The target was a Knr4/Smi1-like domain-containing protein. Its binding site, assembled from strands, loops and a little helix, set aromatic and other nonpolar side chains among numerous acidic ones. The binder was a nanobody. All structures and outcomes here were predicted by computer, and none was measured.

Target sequence: MKLAEFIAGIDVGAEQPTEAALTAFETSIGCRLPDDYRRFLLACAGGYHQGGADFNWPHGDWAGSVQEVLGLRTDECSLVQTRQTPQWPTVDELLWIMSDHGGNPICMTIDKAHFGEIWFMDHEMAEYEKPWTLAQAMSDQWGYVLPLAPTFSDFIAGLYEEAAAA

Starting nanobody: QVQLQESGGGLVQAGGSLRLSCAASGNISNIYLIGWYRQAPGKERELVAGIRYGVHIRYADSVKGRFTISRDNAKNTVYLQMNSLKPEDTAVYYCAVIQRRSPRDSEYYYYWGQGTQVTVSS

Co-folded model of the target and the binder:
């Protein structure tokens, strides 16, 4: 899916992202975000995706769909608010950027080893597991997070609209 | 509809081995988990071994190193090889499928086999 098509499917409302809000967020997390994601955050305030944005997990036989896109805004689709008060147990290295229809986070990693990679977090496992680290979650033994794409742009490019069910 | 048919349970002495199998049929798509649960008398049903998202294998801590789950995708069959069995492994073993029917479905659907008894004598 092209980025413009992805953005066109989002019900963004009236809020406009600003460079000052982006810089303030980057300061709060202690790193500069990847340039492609920064451009997205300044172009799109986030919201609920209405147009269908499905993804396959590249190493298995499972598929998901983007429902919620977080952005530089002040309501439930807030990147900042979700970072400060996450609904599910998580680790600092996983930046929650979107959600699927089951409330599972779609995250960008901000650790040095995996910087900018896009990963799916299975929140159902978080409810049944001991406290965890990113390294444990990424291992086959835990299966807490699943790699989706090497970059934000690659993740968007791999999104597709299901063939019309009509 | 997912249908599950289990086999391979029985009575075995401690230190012995059993192999469970489960044939899955019906409309199998977008599987979150396929695997094995067990329930001992008076206890809650617990995950023993599962394959999540088609590739991620998980074992209960109590069975790691002794049990091996595997899958034959051509036959839609999952196996549990149980080695070094202990009396504590005595339970009814259930094959399970947990499925989200479409990428946009917010609900998981649970399907269970009828269960097979495994009894480990000392």

Residues were numbered sequentially along each chain, without an antibody numbering scheme. In the starting complex, the binder's Y53, in CDR2, lay against target W57, W62 and L146, and joined binder Y32 and R52 in contacting target D122. Binder R71, R100 and R104 formed salt bridges with target D61, D100 and D54, respectively. Each variant was made from the best design so far, called the template, and compared with it.

As for R to I at position 52 together with H to I at position 56, both in CDR2, the nanobody was predicted to bind about as well as before. R52 had formed a salt bridge with target D122 and hydrogen bonds to the backbone of W142 and G143; isoleucine retained only its contact with M125. Position 56 stayed against target W57 and exchanged G143 for L146. Nonpolar packing may have offset the lost polar bonds, and the template remained unchanged.

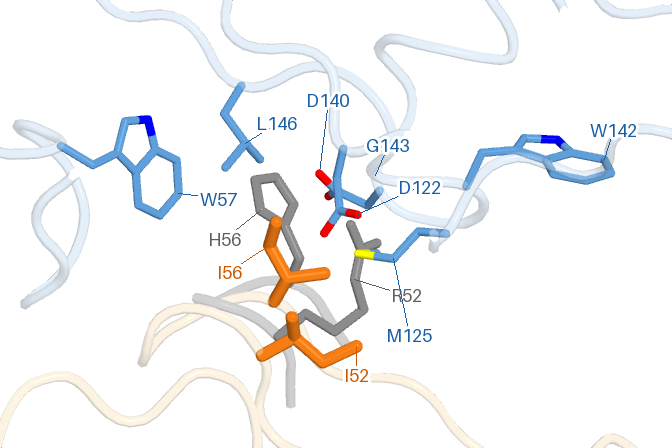
R to I at position 52 and H to I at position 56, with old side chains in gray, new ones in orange, and target residues including W57, D122, M125 and L146 in blue. Here and below, any dashes link polar atoms that lie close in one sampled model; the description keeps to bonds found in a majority of the models.

The variant with Y to K at position 32, modelled in complex with the target, was seemingly a stronger binder. This CDR1 tyrosine had rested against target D122 and hydrogen-bonded to it, whereas lysine formed salt bridges with both D122 and E124. A flexible, positively charged side chain probably suited the neighboring carboxylates better than a neutral ring did. This variant became the template.

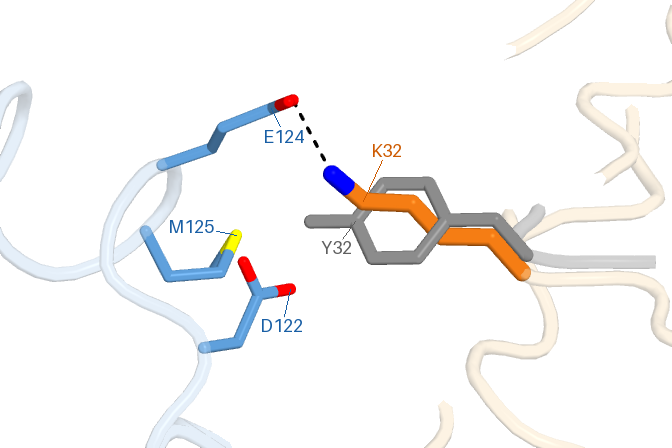
Y to K at position 32, beside target D122, E124 and M125.

When H to I at position 56 and R to S at position 101 were modelled together, the predicted complex was stabilized. Isoleucine kept the histidine's contact with target W57 but gave up those with D140 and G143, including a hydrogen bond to the D140 backbone. Position 101, in CDR3, had no lasting contact with the target in either form. Elsewhere, binder Y108 gained a hydrogen bond to target W62, and binder R58 lost a salt bridge to target E129. These contacts did not readily explain the gain, and neither change could be credited alone. Both were carried forward.

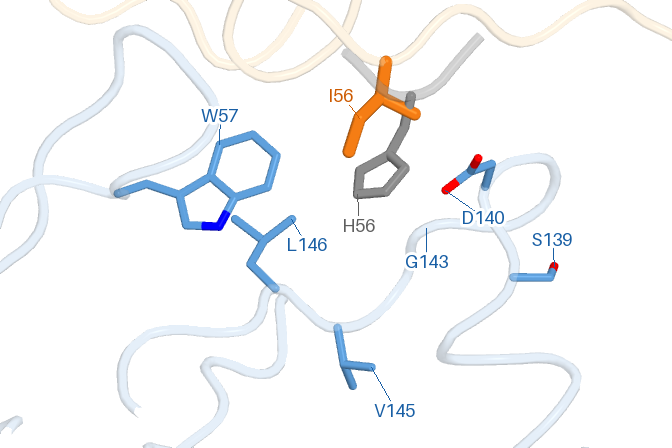
H to I at position 56, with target W57, D140, G143 and L146.

As for I to R at position 98, in CDR3, the nanobody ended up with better predicted binding. Isoleucine had made no persistent contact with the target, while arginine reached E124 and formed a salt bridge. Binder P103 also settled against target D54, although binder R100 lost its bridge to target D100. The likely benefit was further positive charge at the acidic patch already engaged by binder K32. R98 joined the template.

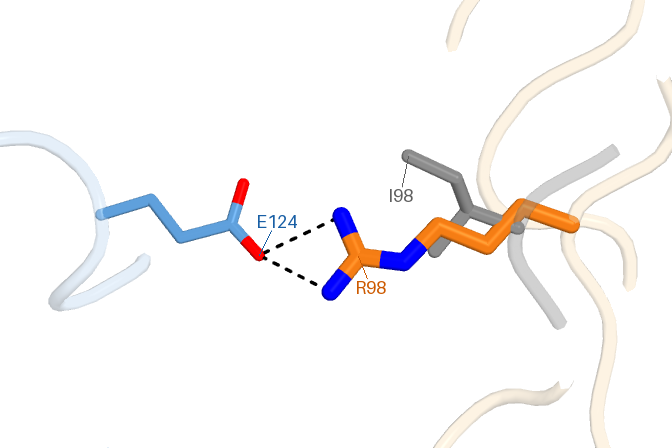
I to R at position 98, with target E124.

The variant with Y to N at position 53 and I to V at position 56 appeared in the model to be a far weaker binder. In the template, Y53 had nestled against target W57, W62 and L146 and hydrogen-bonded to D122, while I56 had touched target W57 and G143. The variant could not be placed reliably on the target, so its contacts were unknown. Shrinking both side chains plausibly removed too much nonpolar surface, and neither change was kept.

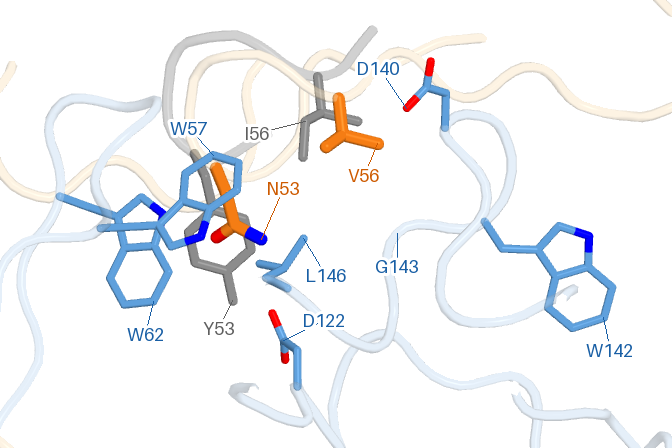
Y to N at position 53 and I to V at position 56, among target W57, W62, D122, G143 and L146.

When Y to M at position 53 and S to Y at position 106 were modelled, the predicted complex was greatly destabilized. No dependable binding geometry emerged. Methionine, although hydrophobic, offered neither a flat ring for the target's tryptophans nor a hydroxyl for its D122. In CDR3, S106 had only grazed target H101 and G102, and a tyrosine there may have been too bulky. Either change could have been responsible, and both were discarded.

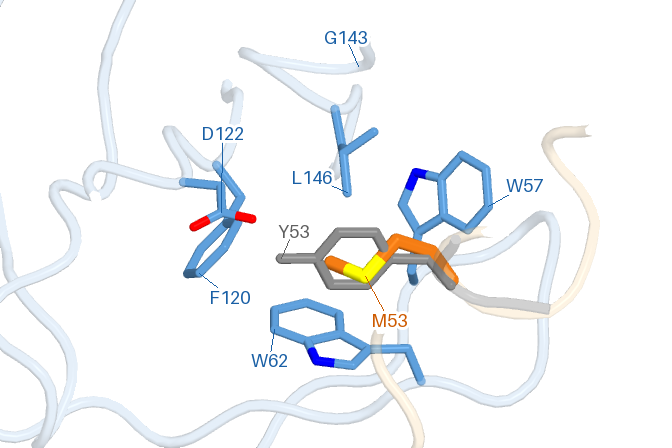
Y to M at position 53, with target W57, W62, F120, D122 and L146.

As for R to M at position 104, in CDR3, predicted binding ended up about where it had been. Arginine had lain along target G52 and H101 and formed a salt bridge with D54. Methionine preserved only the H101 contact, and the backbone of binder P103 lost a hydrogen bond to target S65. The salt bridge thus seemed dispensable, at least with a long side chain still lying against the histidine. The template kept R104.

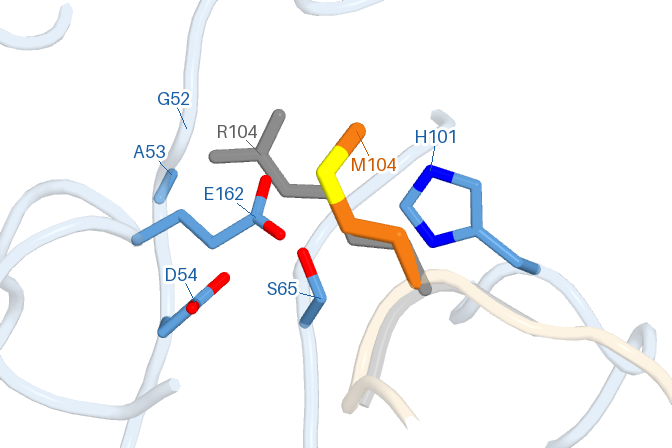
R to M at position 104, near target G52, D54, S65 and H101.

The variant with I to Y at position 31 and R to T at position 104, modelled with the target, was seemingly a much weaker binder. I31, in CDR1, had just brushed target D61 and W62, and there may have been little room for a ring. Threonine, short and branched, was unlikely to reproduce the arginine's reach to target D54 and H101. With the variant's placement uncertain, neither explanation could be confirmed, and the template stood.

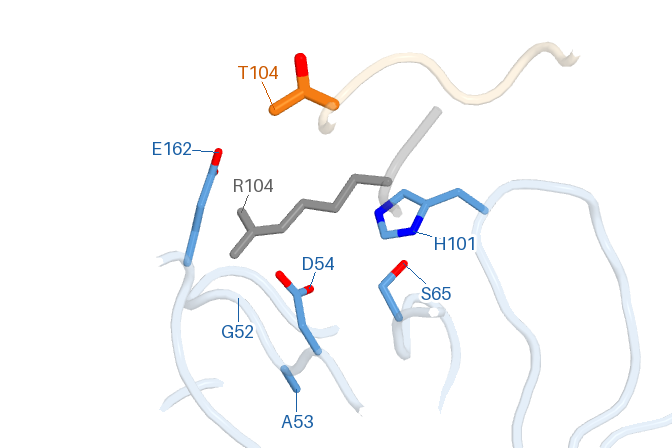
R to T at position 104, with the variant superimposed on the template's pose, near target G52, D54 and H101.

When I to M at position 57 and R to D at position 104 were modelled, the predicted complex was destabilized. Position 57, in CDR2, lost its marginal contact with target Q141. Aspartate at 104 still touched target H101, but put a negative charge where arginine had paired with target D54. Binder N30 and P103 lost their hydrogen bonds to target A63 and S65, and binder I56 left target W57, although binder R52 gained contact with target M125. Charge repulsion was a plausible cause, but its effect could not be separated from that of M57. Neither change was adopted.

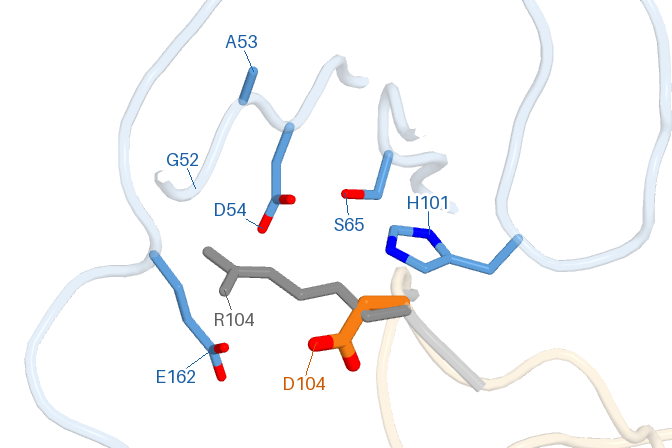
R to D at position 104, near target D54, S65, H101 and E162.

As for Y to H at position 53, the nanobody was predicted to bind far worse. It no longer had a well-defined position on the target, and here the loss could be assigned to position 53 alone. Histidine's smaller, more polar ring probably could not both cover target W57, W62 and L146 and reach D122 as tyrosine had. The template retained Y53.

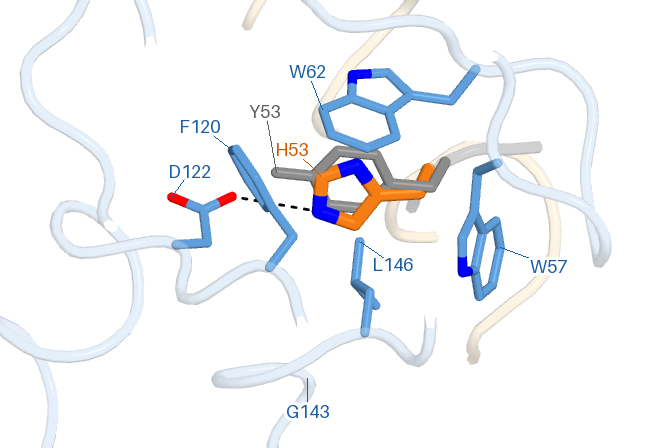
Y to H at position 53, among target W57, W62, D122 and L146.

The variant with Y to G at position 53, modelled in the complex, also seemed a far weaker binder. Glycine removed the side chain that had met the target's tryptophans and D122, and no trustworthy arrangement of the two proteins was found. An unfilled hydrophobic surface and a more flexible CDR2 could both have contributed. The change was dropped.

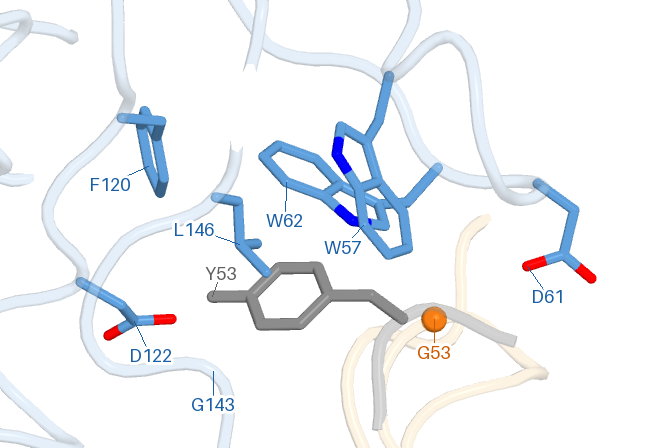
Y to G at position 53, with target W57, W62, F120, D122 and L146.

When N to L at position 30, in CDR1, was modelled, the predicted stability of the complex was essentially unaffected. Asparagine had hydrogen-bonded to the backbone of target A63, and leucine leaned on the same residue instead. The polar and nonpolar contacts were apparently of similar worth, and N30 stayed in the template.

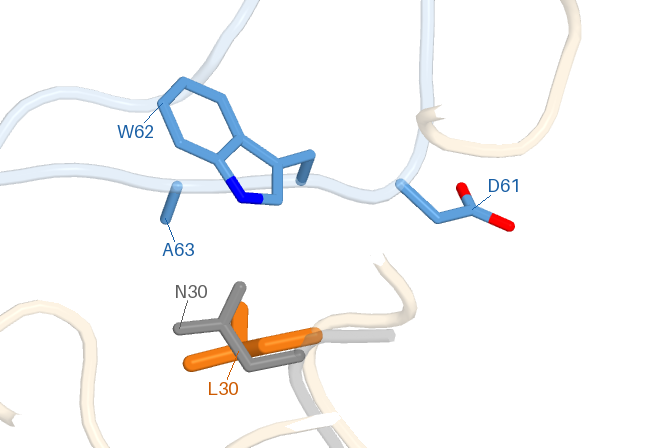
N to L at position 30, beside target D61, W62 and A63.

As for L to T at position 33 together with R to I at position 52, the nanobody ended up binding better in the prediction. Position 33, in CDR1, made no sustained target contact before or after. R52 had bridged to target D122 and rested on Y144, whereas isoleucine lay against target M125, a good nonpolar match. The surrounding contacts shifted too: binder N30 and I31 formed backbone-to-backbone hydrogen bonds with target D61, and the backbone of binder Y53 bonded to target W57. In exchange, binder N30 lost its bond to target A63, and binder I56 its contact with target W57.

The loops may have seated more favorably, with binder K32 making a further charge at target D122 unnecessary. However, I52 had brought no gain in its earlier pairing on the starting design, and neither change was tested alone. Both entered the template.

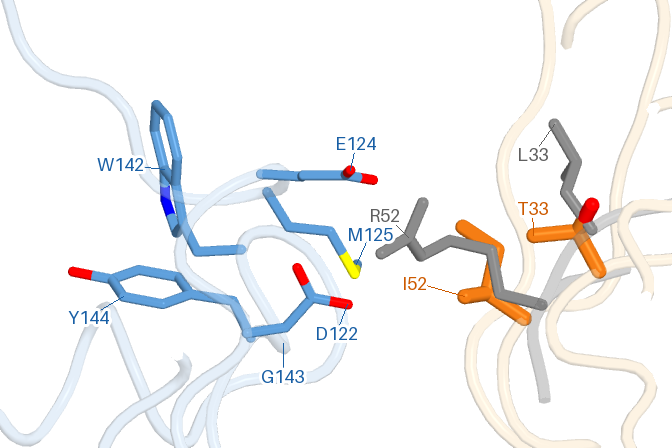
L to T at position 33 and R to I at position 52, with target D122, E124, M125 and Y144.

The variant with Y to E at position 53 and R to G at position 104, modelled with the target, was seemingly a far weaker binder. By this stage Y53 had been in contact with target F120 as well as W57, W62, D122 and L146. Glutamate would have brought a negative charge into largely nonpolar surroundings next to D122, while glycine left no side chain for target D54 or H101. The variant's contacts could not be established, but the earlier single changes suggested that losing Y53 was enough to account for the result. The template was unchanged.

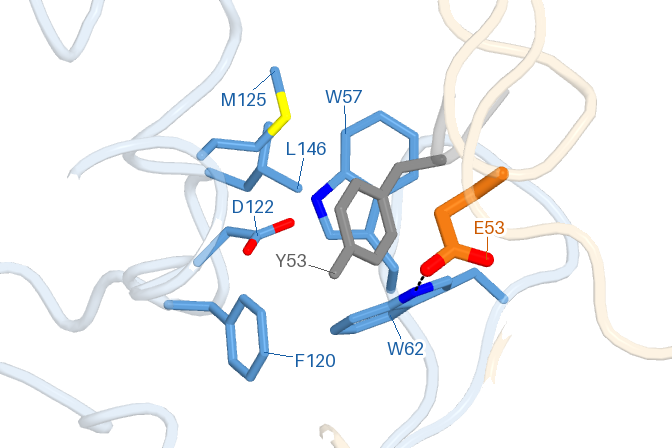
Y to E at position 53, among target W57, W62, F120, D122 and L146.

When Y to F at position 108, in CDR3, was modelled, the predicted complex was strongly destabilized. Tyrosine had both pressed against target W62 and hydrogen-bonded to it; phenylalanine, lacking only the hydroxyl, scarcely reached it. Binder Y53 also lost its packing against target W57, binder V55 its contact with target H59, and binder P103 its bond to target S65. A new hydrogen bond from binder R58 to the backbone of target Q141 evidently did not compensate. The hydroxyl may have helped hold both CDR2 and CDR3 in register on the site, and Y108 was retained.

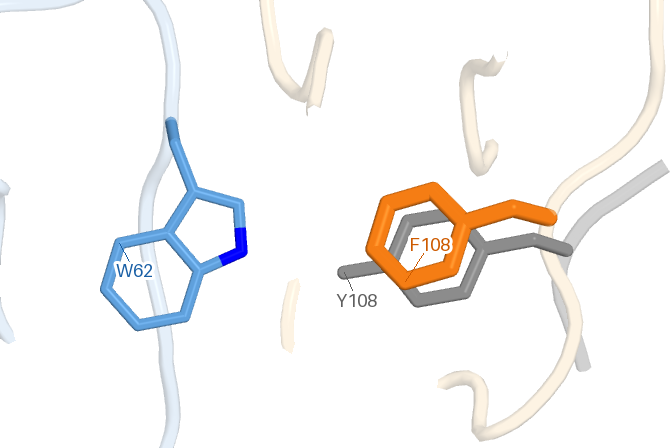
Y to F at position 108, with target W62.

The best design was therefore the template carrying K32, T33, I52, I56, R98 and S101. It was predicted to bind far better than the starting nanobody, and its interface was modelled with confidence.

Final nanobody: QVQLQESGGGLVQAGGSLRLSCAASGNISNIKTIGWYRQAPGKERELVAGIIYGVIIRYADSVKGRFTISRDNAKNTVYLQMNSLKPEDTAVYYCAVRQRSSPRDSEYYYYWGQGTQVTVSS

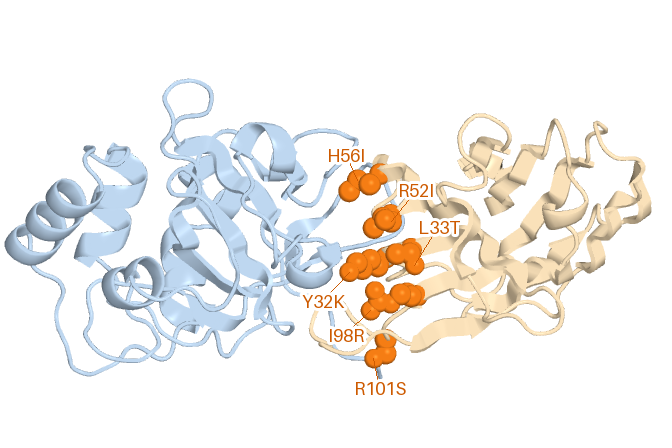
The whole final complex, with the target in pale blue, the binder in pale orange, and side chains that differ from the starting design as orange spheres.

The predictions favored a binder that met this target's aromatic residues with tyrosines and its acidic patch with positive charges. Binder Y53 supplied a ring against target W57, W62, F120 and L146, with a hydrogen bond to D122, and binder Y108 appeared to need its hydroxyl for target W62. Long, basic side chains at binder positions 32 and 98 each improved predicted binding, lysine pairing with target D122 and E124, and arginine with E124. Isoleucines at binder positions 52 and 56 suited the surface around target M125, although they were adopted only alongside T33 and S101, respectively.

There was more latitude at binder position 30, which accepted leucine, and at 104, which accepted methionine. The predictions argued most clearly against replacing Y53 or removing the hydroxyl of Y108. They also suggested avoiding short or acidic residues at 104, though every such variant carried another change that may have caused the loss.